Antibody Fv variants against a Poribacteria LuxR-type domain

The target is an HTH luxR-type domain-containing protein from Poribacteria bacterium.

Target sequence, possibly one domain of the protein: MPKRVSAKQLLTACRMSFDGKSNREIANALDFSETTVSNWRKLDIWQEFEAELIDAYKQKVLNLESVTPS

Starting Fv, numbered sequentially along each chain: VH: DVQLVESGGGLVQPGGSRKLSCAASGFTFSDYGMHWVRQAPEKGLEWVAYIFHSGSLIYYADTVKGRFTISRDNPKNTLFLQMTSLRSEDTAMYYCARGPRINSPLNRYMDVWGAGTTVTVSS VL: DIQLTQSPASLAVSLGQRVTISCRASESLLLAGNSQLQWYQQKPGQPPKLLIYAATNLQSGVPARFSGSGSGTDFSLNIHPVEEDDIAMYFCQQSLRSPHTFGGGTKLEIK

Modelled complex:
């Protein structure tokens, strides 16, 4: 039987990818195949969480640029 | 009360353009992804497009890629569908539908639908 | 793209009978123990209405005579007992990944 991924593992994998980890590094860390990790990237839940991370990162950068010393 | 109201439909010539609007009320619009779904006369449902709650992620059906543009104005609680290069097969009732809420990623259903607006493409 | 095949395309039953509508996906819709498959009802002249989400969960306000079953690739919508108010088109829909495909629909009529 193929190993089932949990929602937590899937979101962890997406965060690792956002932080610069390769499919191989993610697969090794979570004990899945690289092919399985590659297929996760096609899922709407992955792509939307990735977009959430990017949106949050953009807001953090904008907030740093808008801070006024006083 | 939660409501979605589409507008902007009507008669248009082949090759023409039309922009549909969907006004949302009764919920925090910026917390939800949104869909457009269409239905040709006496036909089934065809998913058209999706836009993420922030607007940063967009998907299109292959049948409309390059011709339709989904967008949203979160401060105004409004969803849009800009249609160009319209063809007779685009004739349909167009529905907007509420999609996934932030922080509920496995709940990907369309739970609120508008009554629709009709686009008719004919010469 | 994930294809959804509904059967039958249409059926007519007597009031009080049981109806089973099938939806088969071209690949597994299972994600973290949750099958990403919805059922919608569309009565004549109305927009679609969500009945069942994640294959088996009854949407709030939907009568208990509706139920969903299945996991992975094979799913069913069950209506028992069938009432006159159930005359409608029924669509399955997958939400695992884009494009968010619908099944071809099933028309339910009362004899």
């Amino acid at each position: 039987m193929p190993k089932r991924v949990s929602a937590k593992q899937l979101l962890t994998a997406c965060r690792m990818s956002f932080d610069g980890k390769s499919n191989r590094e993610i697969a090794n860390a979570l004990d899945f195949s690289e092919t399985t990790v590659s297929n996760w990237r096609k899922l709407d839940i992955w792509q939307e969480f990735e977009a959430e991370l990017i949106d949050a990162y953009k807001q953090k950068v904008l907030n740093l640029e808008s801070v006024t010393p006083s | 009360d939660v409501q979605l109201v589409e507008s902007g439909g009507g008669l248009v010539q082949p090759g023409g353009s039309r922009k549909l609007s969907c006004a949302a009320s009764g919920f925090t619009f910026s917390d939800y992804g949104m869909h457009w779904v269409r239905q040709a006369p006496e036909k089934g449902l065809e998913w058209v497009a999706y836009i993420f709650h922030s607007g940063s992620l967009i998907y299109y059906a292959d049948t409309v890629k390059g011709r339709f543009t989904i967008s949203r104005d979160n401060p105004k609680n409004t969803l849009f569908l800009q249609m160009t290069s319209l063809r007779s097969e685009d004739t349909a009732m167009y529905y907007c539908a509420r999609g996934p809420r932030i922080n509920s990623p496995l709940n990907r259903y369309m739970d609120v639908w508008g009554a629709g607006t009709t686009v008719t493409v004919s010469s | 793209d994930i294809q959804l095949t509904q059967s039958p395309a249409s059926l007519a039953v007597s009031l009080g009978q049981r109806v089973t509508i099938s939806c088969r996906a071209s690949e597994s819709l299972l994600l973290a123990g949750n099958s990403q498959l919805q059922w919608y009802q569309q009565k004549p002249g109305q927009p679609p209405k969500l009945l069942i989400y994640a294959a088996t969960n009854l949407q709030s306000g939907v009568p208990a005579r509706f139920s969903g079953s299945g996991s992975g690739t094979d799913f069913s919508l069950n209506i028992h007992p069938v009432e006159e108010d159930d005359i409608a088109m029924y669509f399955c829909q997958q939400s695992l990944r884009s494009p968010h495909t619908f099944g071809g629909g099933t028309k339910l009529e009362i004899k």

Every structure and binding effect here, however believable, is computed rather than measured.

1. The predicted interaction between the target and the VL L31I variant benefits. In CDR-L1, VL Leu31 rests against target Leu10 and Ile45, whereas isoleucine keeps Leu10 and trades Ile45 for Leu43. Both side chains are hydrophobic and equal in size, so the gain probably comes from shape, with the beta-branched one fitting this nonpolar patch better. This variant becomes the incumbent.

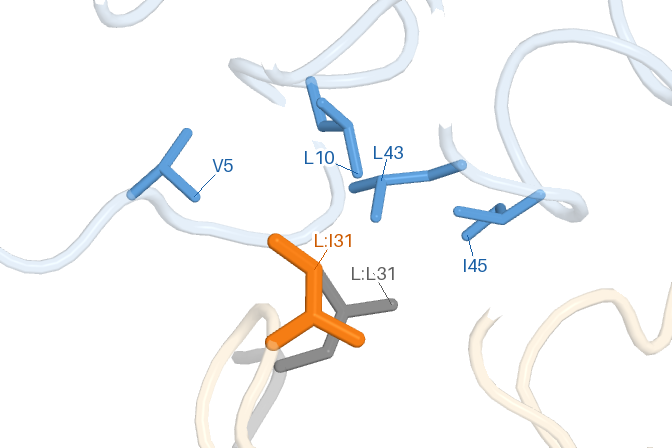
VL L31I beside target Leu10, Leu43 and Ile45, with the old side chain gray, the new one orange and target residues blue. Each close-up shows one of several predicted models, with close polar atoms joined by dashes; the text goes by what most predictions agree on, which may be fewer bonds.

2. With VH S56I, the predicted interface is worse than the incumbent's. VH Ser56 in CDR-H2 hydrogen-bonds to target Asp55. Isoleucine lies along the helix at Ala51, Ile54 and Asp55, but has no hydroxyl to offer the carboxylate. In this background, the added packing apparently fails to repay the lost bond. Serine stays.

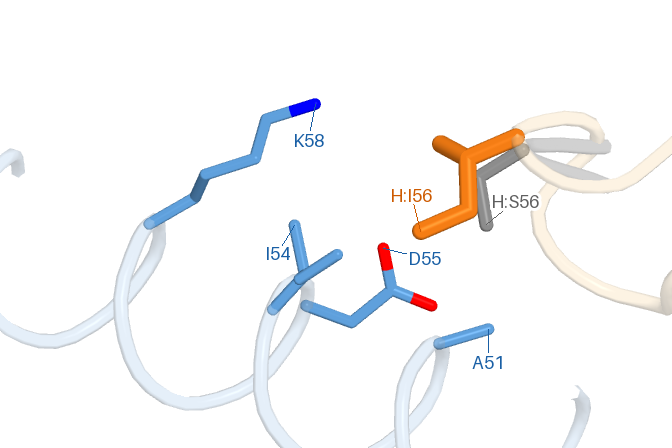
VH S56I with target Ala51, Ile54, Asp55 and Lys58.

3. For the VH F52I + VH Y59R + VL R97H + VL S98E variant, the predicted affinity declines. The VH Phe52 ring spans target Glu48, Ala51 and Glu52, while isoleucine reaches only Glu48. VH Arg59 keeps the tyrosine's hydrogen bond to Gln47 but not its packing. VL position 97 grazes the target either way, and VL Glu98 loses a backbone hydrogen bond to Asp44 while bringing like charge near it. Nearby, VH His53 lets go of Glu52 and VH Leu57 of Ala51. The blame cannot be apportioned, and nothing is kept.

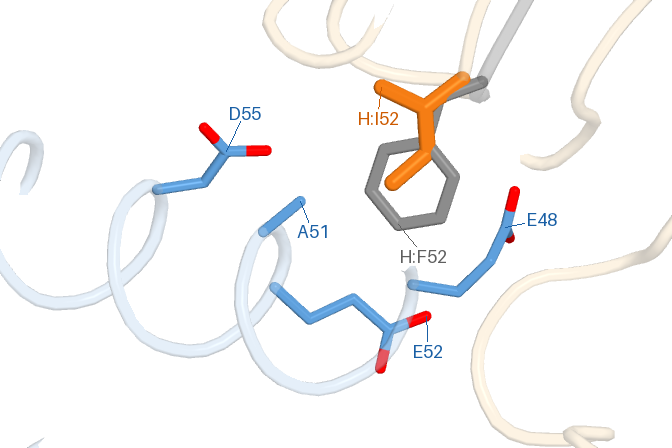
VH F52I with target Glu48, Ala51, Glu52 and Asp55.

4. Judged against the incumbent, VL H100Q confers improved predicted binding. VL His100 in CDR-L3 sits against target Asp44 and hydrogen-bonds to it. Glutamine makes only slight contact here, but neighboring VL Ser98 gains a hydrogen bond to Asp44. The flexible amide may let the loop settle better around the carboxylate, and in later models it bonds to Asp44 itself. The replacement carries forward.

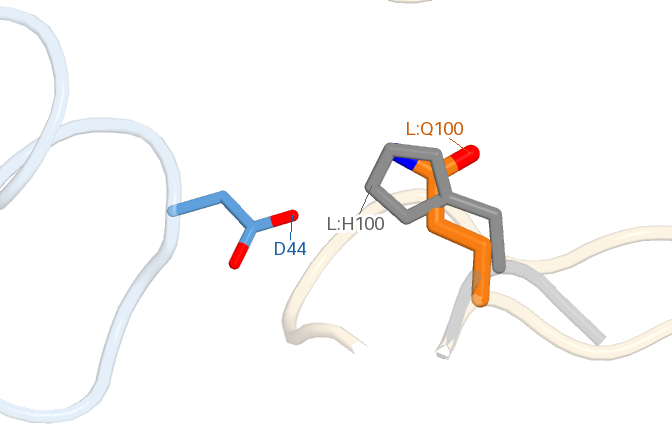
VL H100Q next to target Asp44.

5. The modelled interaction between the target and the VH Y59K + VL G33D variant benefits. VH Lys59 gives up the tyrosine's packing on target Asp44 and Gln47, keeps the hydrogen bond to Gln47, and adds positive charge near an acidic surface. VL Gly33 has no stable contact, whereas aspartate forms a salt bridge with target Arg4. Charge matching could explain either contribution, although that bridge fades in later models. Both replacements join the incumbent.

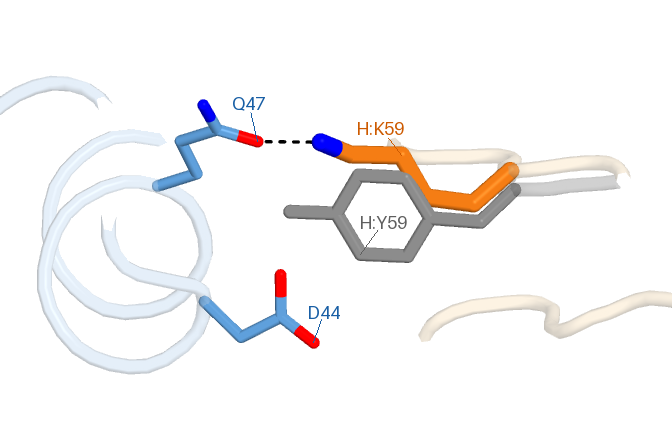
VH Y59K with target Asp44 and Gln47.

6. With VH S56I + G99H + P100Q + R108L, the predicted interface is better than the incumbent's. VH Ile56 again swaps the hydrogen bond to target Asp55 for packing along the helix. In CDR-H3, VH His99 touches and hydrogen-bonds to Glu48, where glycine had no lasting contact. VH Gln100 loses the proline's faint touch on Glu48. VH Leu108 surrenders the arginine's salt bridges to Asp44 and Glu48, and instead nestles against both and Ile45.

Meanwhile, the unchanged VH Arg101 gains salt bridges to Glu48 and Glu52, though VH Tyr50 and VH Pro105 lose some packing. Since S56I alone is unfavorable in variant 2, the reorganized CDR-H3 is the likelier source of the gain, but no single replacement can be credited. All four are kept.

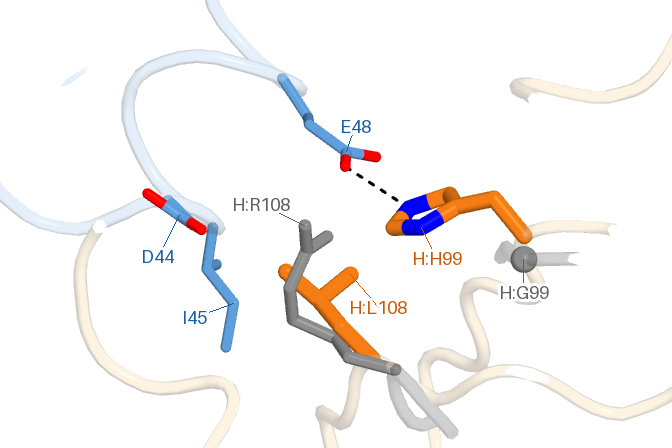
VH R108L and VH G99H with target Asp44, Ile45 and Glu48.

7. For the VH L106I variant, the predicted affinity holds about steady. Both isomers at this CDR-H3 position contact target Ala7 and Ile45. VH Arg101 picks up Ile45 while VL Ile31 loses Val5, so the branching seems to matter little. The incumbent keeps leucine.

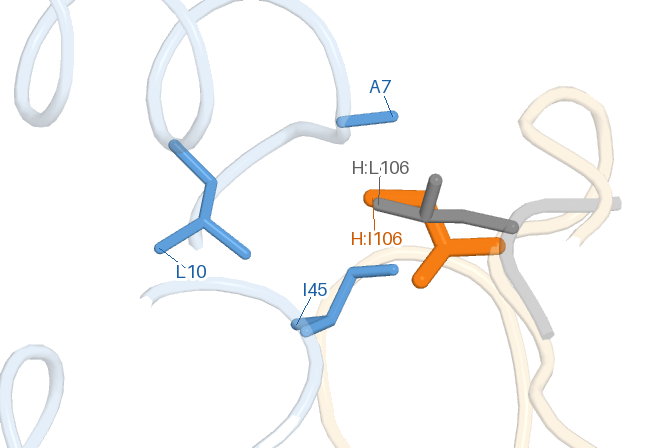
VH L106I with target Ala7, Leu10 and Ile45.

8. Judged against the incumbent, VH L106G confers no clear change in predicted binding. Glycine loses the leucine's packing on target Ala7 and only skims Ile45, and VL Ile31 again leaves Val5. However, VH Pro105 now meets Ala7, Leu10 and Leu11. That compensation may be why the side chain is dispensable. The replacement is not adopted.

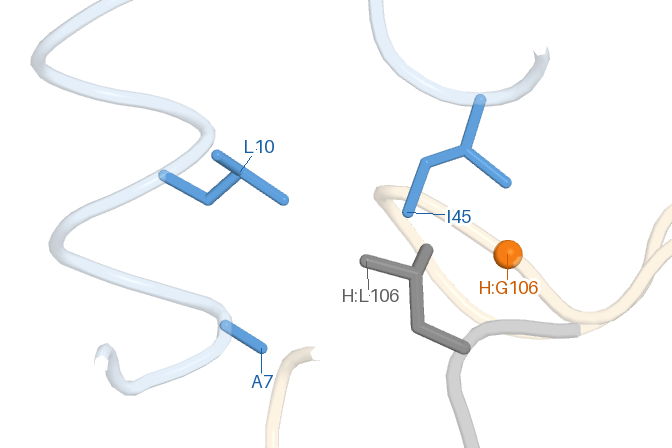
VH L106G with target Ala7, Leu10 and Ile45.

9. The predicted interaction between the target and the VH Y50R + VH S54L + VL L30I + VL R97T variant suffers badly. VH Arg50 exchanges the tyrosine's hydrogen bond to target Glu48 for a salt bridge to Asp44 and a hydrogen bond to Gln47. VH Leu54 leans on Ile54 and Asp55 where serine hydrogen-bonded to Asp55. VL position 30 stays against Arg4, and VL Thr97 shifts from Lys42 to Leu43.

Despite some new packing, VH Phe52 and VH His53 lose their hold on Glu52, and VH Ile56 loses Asp55. With VH Ser56 already gone, stripping the remaining hydroxyl from Asp55 is a plausible cost, though it is not isolated. The incumbent stands.

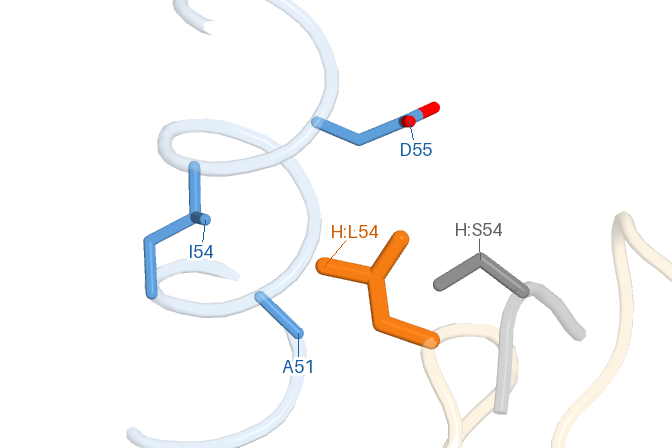
VH S54L with target Ala51, Ile54 and Asp55.

10. With VH N107Y + VL D33Y, the predicted interface is about equal to the incumbent's. VH Asn107 only brushes target Ile45, and tyrosine finds no stable partner. VL Tyr33 lies against Arg4 and Ser6, which the aspartate by now hardly reaches. Elsewhere, VH Tyr50 trades its Glu48 hydrogen bond for packing, and other small gains and losses appear to cancel. Neither replacement is kept.

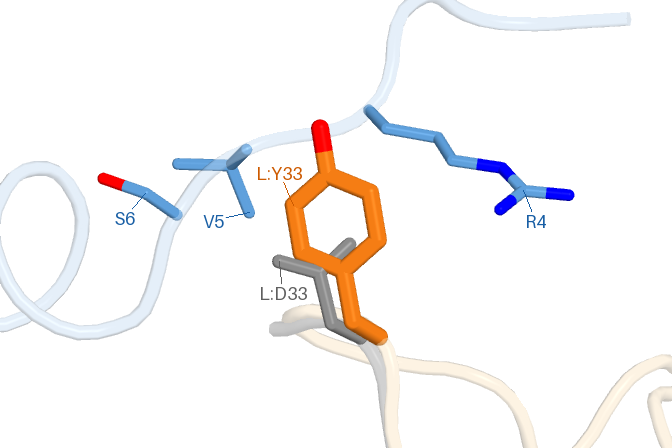
VL D33Y with target Arg4, Val5 and Ser6.

11. For the VH L57G + VH L106M + VL R97H + VL S98D variant, the predicted affinity declines sharply. No reliable bound arrangement emerges, so only the old contacts offer clues. Glycine removes the VH Leu57 side chain that covers target Gln47, Glu48 and Ala51. Aspartate puts negative charge where VL Ser98 hydrogen-bonds to Asp44. These seem likelier culprits than the changes at tolerant VH Leu106 or at VL Arg97, which rests on Lys42. All four are discarded.

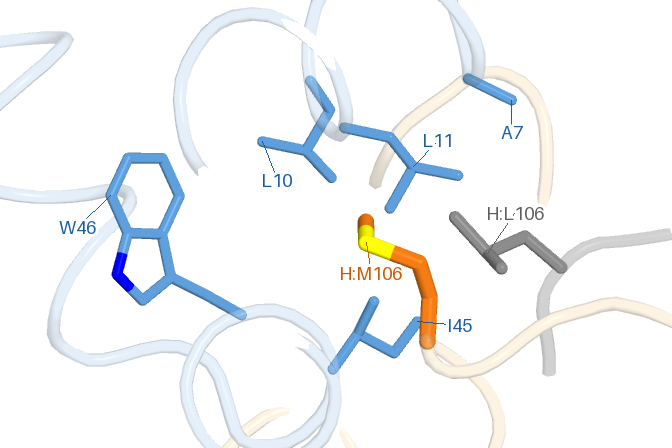
VH L106M, with the variant laid onto the earlier design's pose, near target Ala7, Leu10, Leu11, Ile45 and Trp46.

12. Judged against the incumbent, VH I56R confers essentially no change in predicted binding. Arginine preserves the packing on target Ala51, Ile54 and Asp55 and adds a salt bridge to Asp55. Against that, VH Leu57 loses Ala51 and VL Ile31 loses Val5. Those losses, or the cost of ordering and desolvating arginine, may offset the bridge. Isoleucine remains.

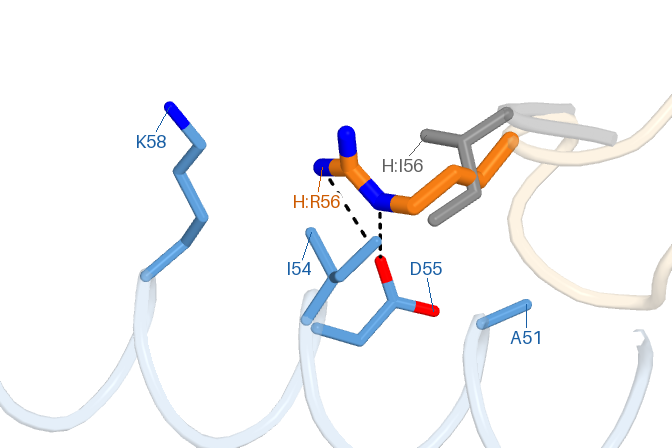
VH I56R with target Ala51, Ile54, Asp55 and Lys58.

13. The modelled interaction between the target and the VH K59N variant is largely unaffected. In the incumbent, VH Lys59 has a salt bridge to target Asp44 and a hydrogen bond to Gln47, while the shorter asparagine scarcely reaches either. The contacts do not explain the tie, but it suggests these bonds add little overall. Lysine is retained.

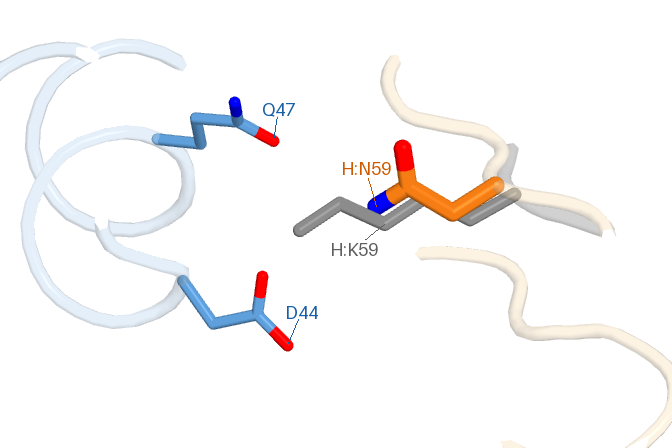
VH K59N with target Asp44 and Gln47.

14. With VL L30M, the predicted interface is roughly level with the incumbent's. Methionine loosens the leucine's contact with target Arg4, while VH Arg101 gains Ile45. Packing against this loop near the target's N-terminus probably counts for little. Leucine stays.

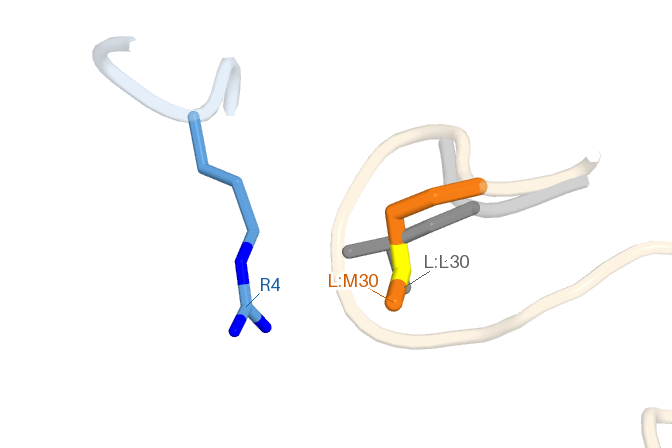
VL L30M beside target Arg4.

15. For the VL L30M + D33S + S95W + L96N variant, the predicted affinity declines steeply. VL Met30 leaves target Arg4, and position 33 remains marginal. VL Trp95 adds packing and a hydrogen bond to Asp44, which serine only grazed. VL Asn96, however, loses both the leucine's packing on Leu43 and its backbone-to-backbone hydrogen bond with Asp44. VL Gln100 also releases Asp44, and VL Ile31 leaves Val5. Since L30M alone is neutral, disruption of CDR-L3 is the likeliest cause, whether through tryptophan's bulk or the missing leucine. None of these is kept.

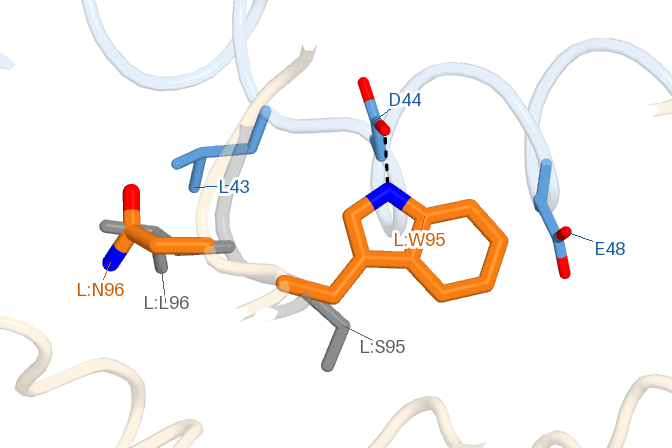
VL L96N and VL S95W with target Leu43, Asp44 and Glu48.

The best design overall is variant 6, which carries VH S56I + Y59K + G99H + P100Q + R108L and VL L31I + G33D + H100Q. It is predicted to bind far better than the starting Fv, with a confidently modelled interface.

Final sequence: VH: DVQLVESGGGLVQPGGSRKLSCAASGFTFSDYGMHWVRQAPEKGLEWVAYIFHSGILIKYADTVKGRFTISRDNPKNTLFLQMTSLRSEDTAMYYCARHQRINSPLNLYMDVWGAGTTVTVSS VL: DIQLTQSPASLAVSLGQRVTISCRASESLLIADNSQLQWYQQKPGQPPKLLIYAATNLQSGVPARFSGSGSGTDFSLNIHPVEEDDIAMYFCQQSLRSPQTFGGGTKLEIK

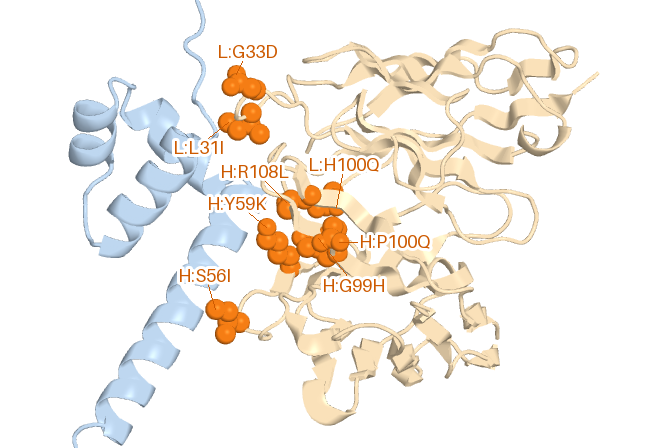
The whole final complex, with the target pale blue, the binder pale orange and side chains that differ from the start as orange spheres.

The predictions favor a binder that follows the target's acidic helical face from Asp44 to Asp55, combining polar partners with hydrophobic cover. At Asp44, they favor neutral donors at VL Ser98 and VL Gln100, plus the backbone bond from VL Leu96. Target Glu48 and Glu52 take donors and positive charge from VH Tyr50, His53, His99 and Arg101, while Asp55 takes the VH Ser54 hydroxyl. Substantial nonpolar side chains suit VH Phe52 and Leu57 over target Ala51, VH Leu108 at Ile45, and VL Ile31 and Leu96 at Leu43.

VH positions 56, 59 and 106 and VL positions 30 and 33 look more forgiving in the final background, and an extra salt bridge is no guarantee of a predicted gain. The changes to avoid, each seen only in losing combinations, are acidic residues at VL 98, smaller side chains at VH 52 or 57, removal of the VH Ser54 hydroxyl alongside VH Y50R, and remodelling of VL 95 and 96.